The target is thioredoxin: MKQIHAYEELQSFLQNNEKALVYVMTTGCSVCHADYPKVKAIVTDVNIPSVYLLADEVPEAAGQLSLFSSPVVILFNHEKEYHRQARIIDFDMLKLRISQLLQEY

The starting binder is this nanobody: QVQLQESGGGLVQAGGSLRLSCTTSGFTEILGRKSWFRQAPGEEREFVGAIRWRDGKTYYADSVKGRFTISRDNAKNTFYLQMNSLKTEDTAVYYCAASFLGTRNVSNEFLYSYWGQGTQVTVSS

Here is the predicted structure of the unmutated complex.
């Protein structure tokens, strides 16, 4: 999963990918590191465009997307937030919301 | 609320055959991959085989290739495991499972969101 280092890079990613996943971590978040391989397994299995960022290193993204906790997973549809989870990720719900997004329900 | 229910388990002699069924209900049209797993006493659960729902392509563990066949009946929301040339090593609880999407890592249990309760298959010598 590619790392985003600036908010402009995130905006470009969302502009170029109609359906996308953004995974948000913070530096030193052990839960974020434990969940990363699970998020990666899902996005690889379904081949959805995805990136991650460290909210403490990208403060404009943290402000613009209200990233006040970690981890955060966000699904976007045409640059608009479609689904979000924070802190404790329900991976079965995430799989469901991805399937709905990709099948355009 | 997707539900999976196995049936068809039982006792069979080595060299015999048995067919397991898994009936699904709920949002079955979004279940892109369906599989069989098994767990013998004291062992970790292992992959048996899978079917990709969009085109019917099947995948098998090496230990069962040539002996086991997965098929489906879309009208009944059911898929099957035909087990031939059974061995005592095939003794296990068999589980069916389903996932929403995916064409990779068919053996990765984490990717499956729905599981049946299991059916016992016992192969006697």
């Amino acid at each position: 999963m590619k790392q985003i280092h600036a908010y402009e890079e995130l905006q470009s990613f969302l502009q170029n990918n109609e359906k996308a996943l953004v995974y948000v971590m913070t530096t030193g978040c052990s839960v974020c590191h434990a969940d990363y391989p699970k998020v990666k397994a899902i996005v690889t299995d379904v081949n959805i465009p995805s990136v991650y960022l460290l909210a403490d290193e990208v403060p404009e993204a943290a402000g613009q997307l209200s990233l006040f906790s970690s981890p955060v997973v966000i699904l976007f549809n045409h640059e608009k937030e479609y689904h979000r989870q924070a802190r404790i990720i329900d991976f079965d719900m995430l799989k469901l919301r991805i399937s709905q997004l990709l099948q355009e329900y | 609320q997707v539900q999976l229910q196995e049936s068809g388990g039982g006792l069979v002699q080595a060299g015999g055959s048995l067919r397991l069924s898994c009936t699904t209900s709920g949002f079955t049209e979004i279940l892109g991959r369906k599989s069989w797993f098994r767990q013998a006493p004291g062992e970790e659960r292992e992959f048996v085989g899978a079917i990709r729902w969009r085109d019917g392509k099947t995948y098998y563990a090496d230990s069962v290739k040539g002996r086991f066949t997965i098929s489906r009946d879309n009208a009944k929301n059911t898929f099957y495991l035909q087990m031939n040339s059974l061995k005592t090593e095939d003794t296990a609880v068999y589980y069916c499972a389903a996932s929403f999407l995916g064409t990779r890592n068919v053996s990765n249990e984490f990717l499956y969101s729905y599981w049946g309760q299991g059916t016992q298959v016992t192969v006697s010598s």

All structures and outcomes below are computed predictions, not measurements.

The first candidate is R104Y, in the binder's CDR3 loop, where the backbone of Arg104 hydrogen-bonds to target Asp45. According to the structural model, R104Y decreases binding. The variant cannot be placed reliably on the target. Tyrosine has the same backbone to offer, so its bulky ring may be the difficulty. The starting design remains the reference, the best design so far and the one on which each candidate is built.

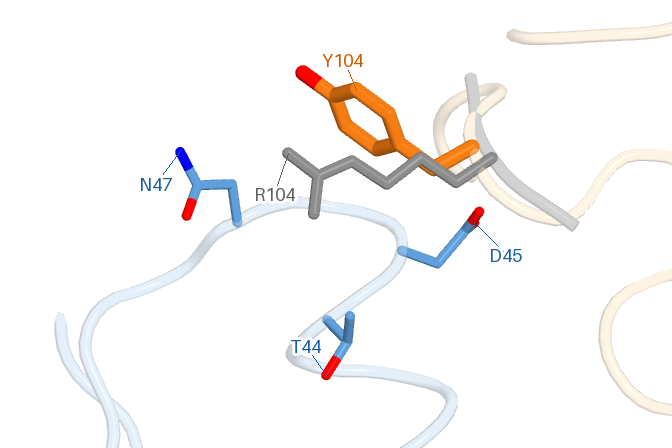
R104Y beside target Thr44, Asp45 and Asn47, with the old side chain gray, the new one orange and target residues blue. These views use one predicted model apiece and draw its polar contacts as dashes; the text counts only contacts that most of the models share.

The next candidate pairs I30L in CDR1 with L111Y in CDR3. Binder Ile30 grazes target Leu96, Ser99 and Gln103, while binder Leu111 rests against target Ala41, Ile42 and Asp45. With these edits, the binder is predicted to grip the target far worse. No dependable pose emerges. Tyrosine may be too large for leucine's place against the target helix, although I30L could share the blame.

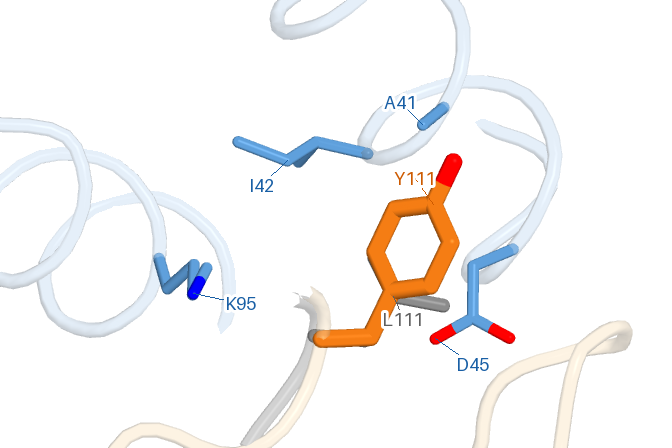
L111Y laid onto the earlier design's pose, near target Ala41, Ile42, Asp45 and Lys95.

L101H and G102L change neighbors in CDR3. Binder Leu101 packs against target Val46, and binder Gly102 lightly brushes target Asp45 and Val46. When it comes to this pair, modelled binding gets far worse. The binder's position becomes uncertain. Polar histidine is plausibly a poor partner for a valine, and leucine may crowd the loop, but the two effects cannot be separated.

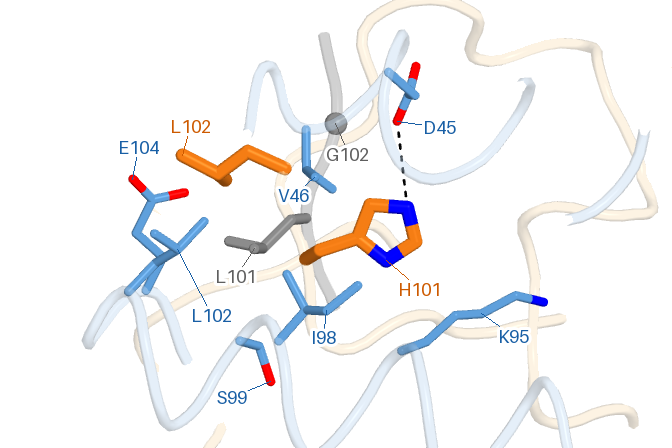
L101H and G102L, with target residues including Asp45, Val46, Lys95 and Ser99.

Another candidate combines G32R in CDR1 with G102V. Binder Gly32 has no lasting contact with the target, and Gly102 has only its faint one with target Asp45 and Val46. In silico, these edits should raise affinity, and the candidate becomes the reference.

Binder Arg32 hydrogen-bonds to target Ser99, while Val102 makes no consistent contact. The binder's backbone also gains hydrogen bonds, from Phe100 to target Ser99 and from Asn105 to target Asp45. In exchange, binder Arg33 loses its salt bridge to Asp45, and binder Phe100 and Leu111 stop packing against target Ser99 and Ala41, respectively. The new hydrogen bonds may outweigh these losses, though neither edit can be credited alone.

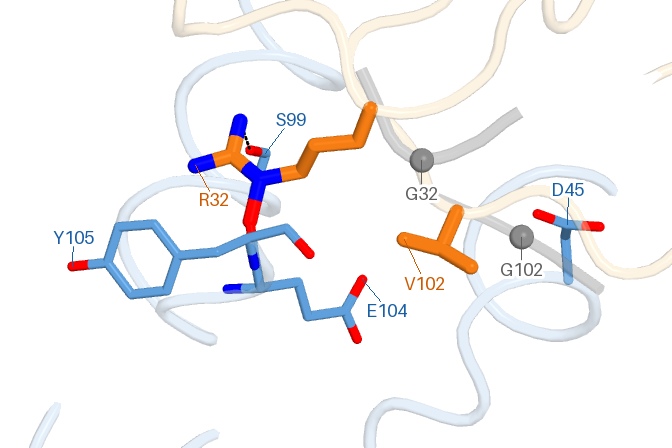
G32R and G102V, with target Asp45, Ser99, Glu104 and Tyr105.

R32S comes with R54K in CDR2. Binder Arg32 holds the hydrogen bond to target Ser99, whereas binder Arg54 has no regular partner on the target. The variant shows far poorer predicted binding. It has no trustworthy pose. Serine may be too short to reach Ser99, though a contribution from R54K cannot be excluded.

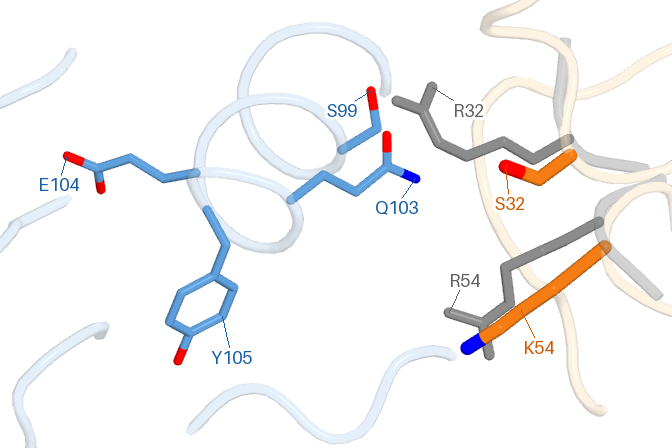
R32S and R54K, with target Ser99, Gln103, Glu104 and Tyr105.

T103V replaces a hydroxyl with a methyl group on a CDR3 residue that only skims target Asp45. According to the structural model, T103V increases binding, so it joins the reference. Val103 still only skims Asp45, but the adjacent binder Arg104 gains a salt bridge with target Glu104. The benefit may be indirect: valine keeps threonine's branched shape but cannot use its side chain for hydrogen bonds, which could alter how the loop settles.

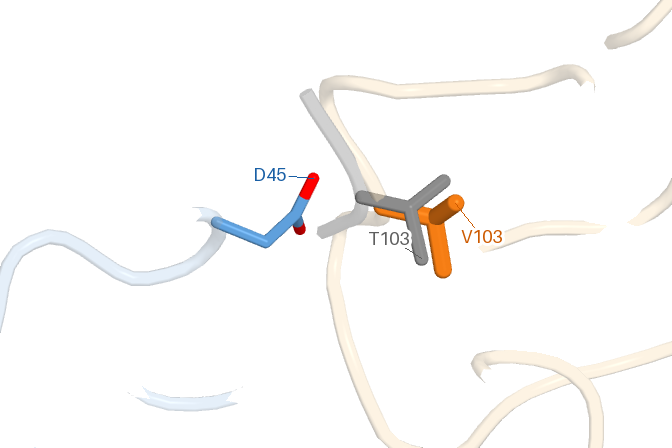
T103V beside target Asp45.

L111G removes the binder side chain that lies against target Ile42 and Asp45. With L111G, the binder is expected to grip far worse. The model finds no convincing placement for it. Glycine probably leaves a gap over hydrophobic Ile42 and loosens the loop. Together with the candidate containing L111Y, this suggests a site suited to a medium-sized nonpolar side chain.

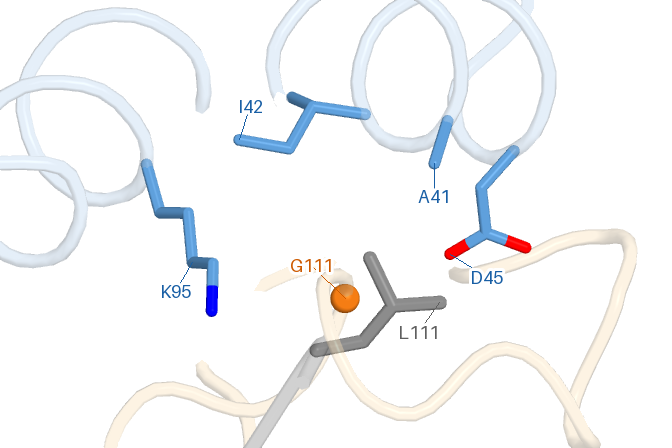
L111G, with target Ala41, Ile42, Asp45 and Lys95.

E29D shortens an acidic CDR1 residue that has no persistent target contact. When it comes to E29D, predicted binding stays about where it was, and the reference keeps Glu29. Asp29 finds no partner either. Keeping the same charge outside the interface presumably changes little for the target.

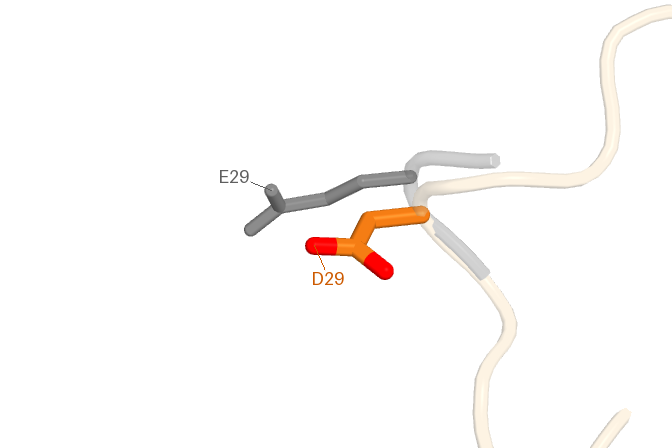
E29D, with no target residue close enough to be drawn.

V106L enlarges a CDR3 side chain that does not steadily touch the target. In silico, V106L should raise affinity, and it is carried into the reference. Leu106 also lacks a steady contact, and the salt bridge from binder Arg104 to target Glu104 disappears. The contacts do not explain the gain, but they suggest that this bridge is dispensable.

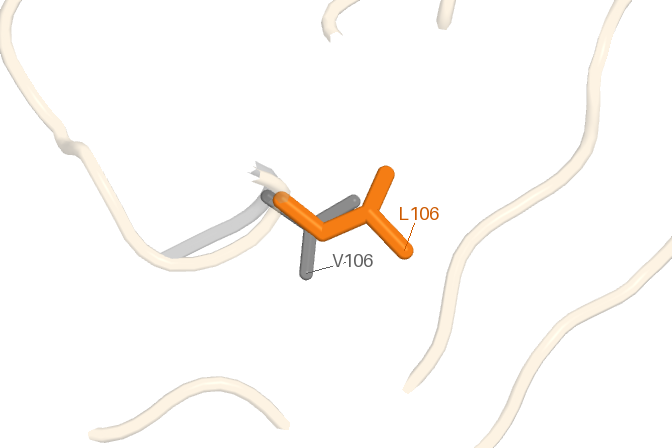
V106L, with no target residue near enough to show.

The next candidate combines I30T, R33Q and K34I in CDR1 with S107G in CDR3. Binder Ile30 just brushes target Leu96, and the other three residues have no stable contact. This variant shows better predicted binding, and all four edits enter the reference.

Binder Thr30 now packs against Leu96, while Gln33, Ile34 and Gly107 remain without target partners. The smaller threonine may fit more closely while still offering a methyl group to the leucine. Removing two positive charges or making CDR3 more flexible could also matter, so the gain belongs to the set.

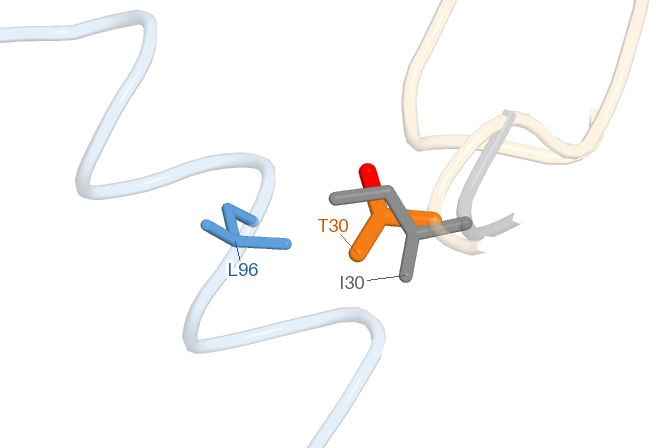
I30T beside target Leu96.

N105Y and F110T both fall in CDR3. The backbone of binder Asn105 hydrogen-bonds to target Asp45. Binder Phe110 nestles among target Lys38, Ile42, Phe91 and Lys95, and its backbone bonds to Lys95. According to the structural model, this pair greatly decreases binding.

Both backbone bonds survive, and Tyr105 adds packing against Asp45. Binder Leu101 also gains packing against target Ser99, and binder Ser113 a hydrogen bond to Lys95. Thr110, however, keeps none of the ring's packing. That loss is the likeliest cause, since a small polar side chain cannot cover the same nonpolar surface, but F110T is not tested alone.

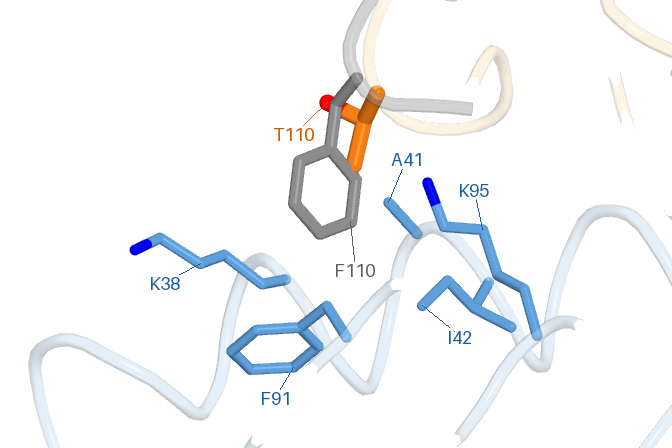
F110T, with target Lys38, Ala41, Ile42, Phe91 and Lys95.

Y112W enlarges a CDR3 aromatic residue that has only a glancing contact with target Lys95. With Y112W, the modelled binder grips far worse. It adopts a different pose, in which Trp112 grazes target Phe68. The larger ring may not fit the earlier arrangement, so a residue with little target contact is not necessarily free to change.

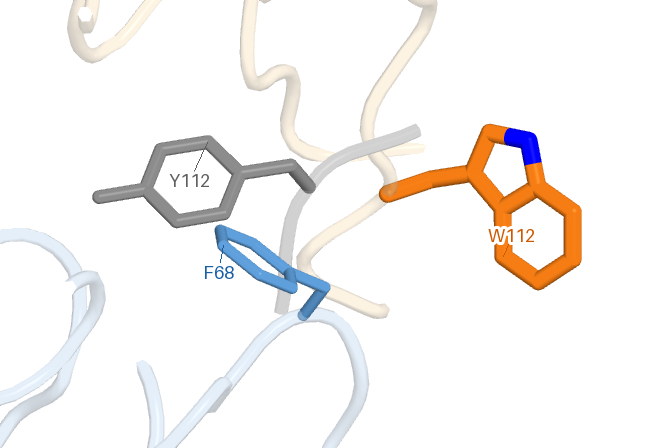
Y112W near target Phe68, with the old binder laid onto the new pose.

F100G strips the ring from binder Phe100, which lies against target Asp92, Lys95 and Leu96 and bonds through its backbone to target Ser99. Now, when it comes to F100G, computed binding gets worse. Gly100 keeps the backbone bond but loses the packing, and binder Phe110 stops packing against Lys95 too. The ring thus seems both to cover this target helix and to support a neighboring contact.

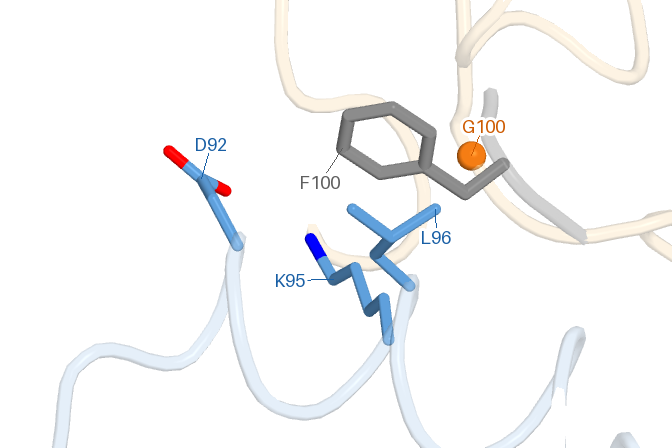
F100G, with target Asp92, Lys95 and Leu96.

Q33M in CDR1 arrives with F100H, N108L and E109T in CDR3. In the binder, Phe100 has the contacts just described, Asn108 lightly touches target Ala41, and Gln33 and Glu109 have no lasting target contacts. In silico, these edits should sharply lower affinity. No reliable pose remains. Histidine may be too polar to replace phenylalanine against target Leu96, but any of the four edits could contribute.

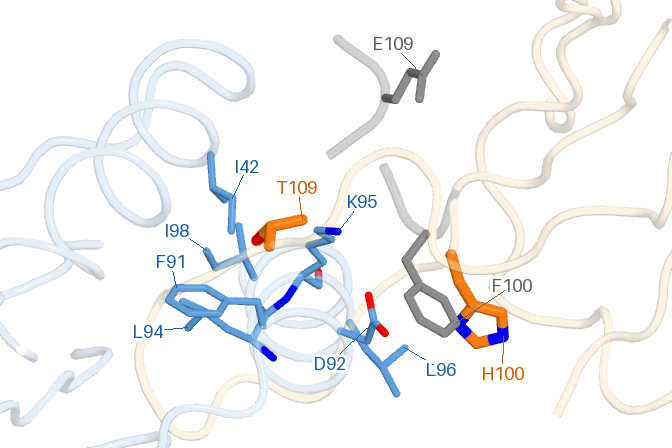
F100H and E109T laid onto the earlier design's pose, with target residues including Ile42, Phe91, Asp92, Lys95 and Leu96.

F110S and S113Y remove one CDR3 ring and add another. Binder Phe110 sits among target Lys38, Ile42, Phe91 and Lys95, while binder Ser113 both touches and hydrogen-bonds to target Asp92. The variant shows far poorer predicted binding. Its placement is unresolved. As with threonine, serine at position 110 probably leaves the nonpolar patch uncovered, and tyrosine may also be too bulky beside Asp92.

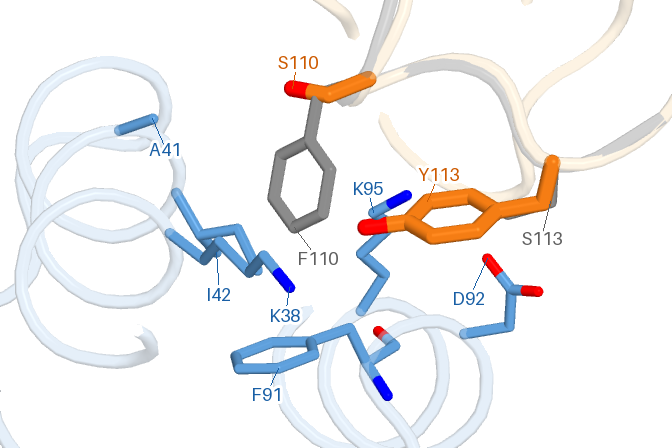
F110S and S113Y laid onto the earlier design's pose, with target residues including Lys38, Ile42, Phe91, Asp92 and Lys95.

R104K exchanges one positive side chain for another. In the reference, binder Arg104 packs against target Asp45, hydrogen-bonds to it through its own backbone, and also bonds to the backbone of Asp45. According to the structural model, R104K leaves binding essentially unaffected, so the reference stands. Lys104 retains the packing and its own backbone bond. The bond to the target's backbone is lost, and apparently contributes little.

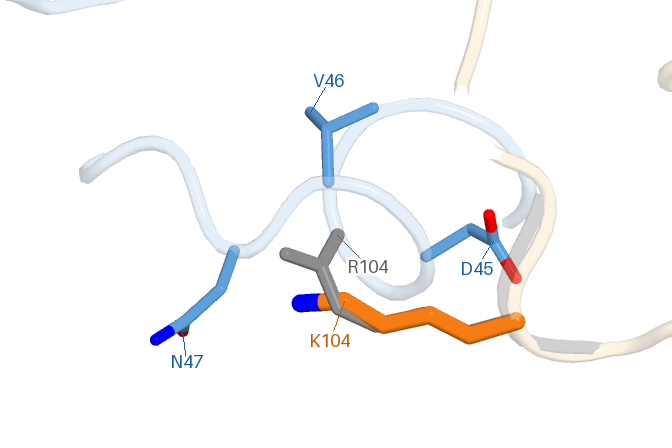
R104K, with target Asp45, Val46 and Asn47.

R104N puts a short, neutral amide in place of the same arginine at target Asp45. With R104N, the binder is predicted to grip about the same, and the reference keeps Arg104. Asn104 makes both hydrogen bonds but loses the packing. Arginine, lysine and asparagine all preserve the bond from the binder's backbone, which likely matters more than charge. Tyrosine may disturb that geometry.

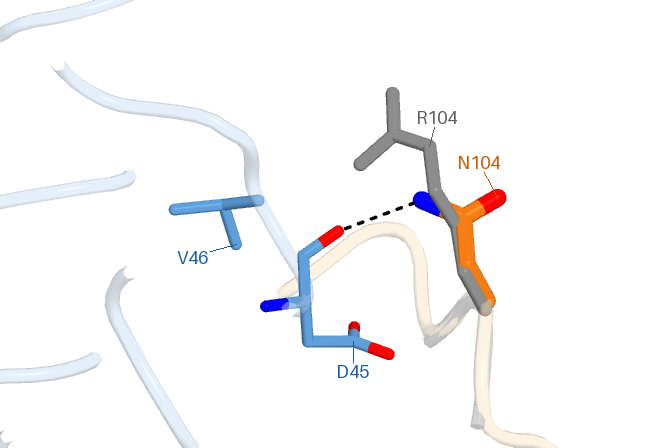
R104N, with target Asp45 and Val46.

The best design overall carries I30T, G32R, R33Q, K34I, G102V, T103V, V106L and S107G. It is predicted to bind far better than the starting nanobody, and its interface is modelled with confidence.

Its sequence is: QVQLQESGGGLVQAGGSLRLSCTTSGFTETLRQISWFRQAPGEEREFVGAIRWRDGKTYYADSVKGRFTISRDNAKNTFYLQMNSLKTEDTAVYYCAASFLVVRNLGNEFLYSYWGQGTQVTVSS

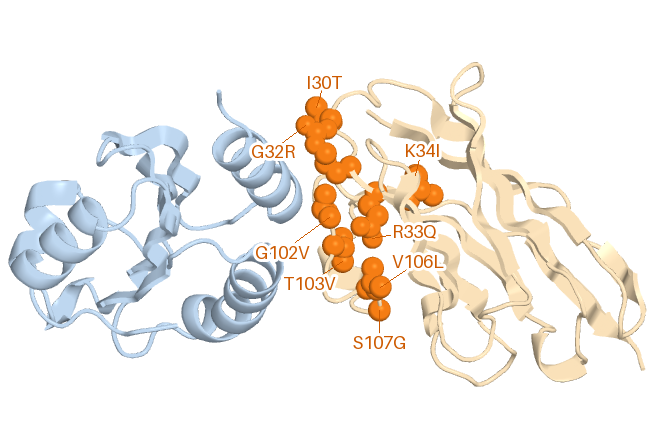
The whole final complex, with the target pale blue, the binder pale orange and the side chains that differ from the start as orange spheres.

The predictions favor a binder that lays nonpolar CDR3 side chains across the target's helical surface, from Lys38 to Val46 and from Phe91 to Ser99. They favor aromatic rings at binder position 110, among target Lys38, Ile42, Phe91 and Lys95, and at position 100, over target Asp92, Lys95 and Leu96. Leucine suits binder position 111, against target Ile42 and Asp45, and position 101, against target Val46 and Lys95. Single edits support the roles of Phe100 and Leu111, while the evidence for Leu101 and Phe110 comes from combinations.

Hydrogen bonds surround this core. The binder's backbone reaches target Asp45 from positions 104 and 105, and target Ser99 from position 100, while the small, polar binder Ser113 meets target Asp92. Binder position 104 accepts arginine, lysine or asparagine. The predictions also favor binder Val103 and Leu106, despite little direct contact, and Thr30 and Arg32 in the company of the edits they arrive with.

The changes to avoid in the binder are small or polar residues at the nonpolar anchors, tyrosine at 104 and tryptophan at 112. On less direct evidence, the predictions also disfavor serine at 32 and tyrosine at 111 or 113.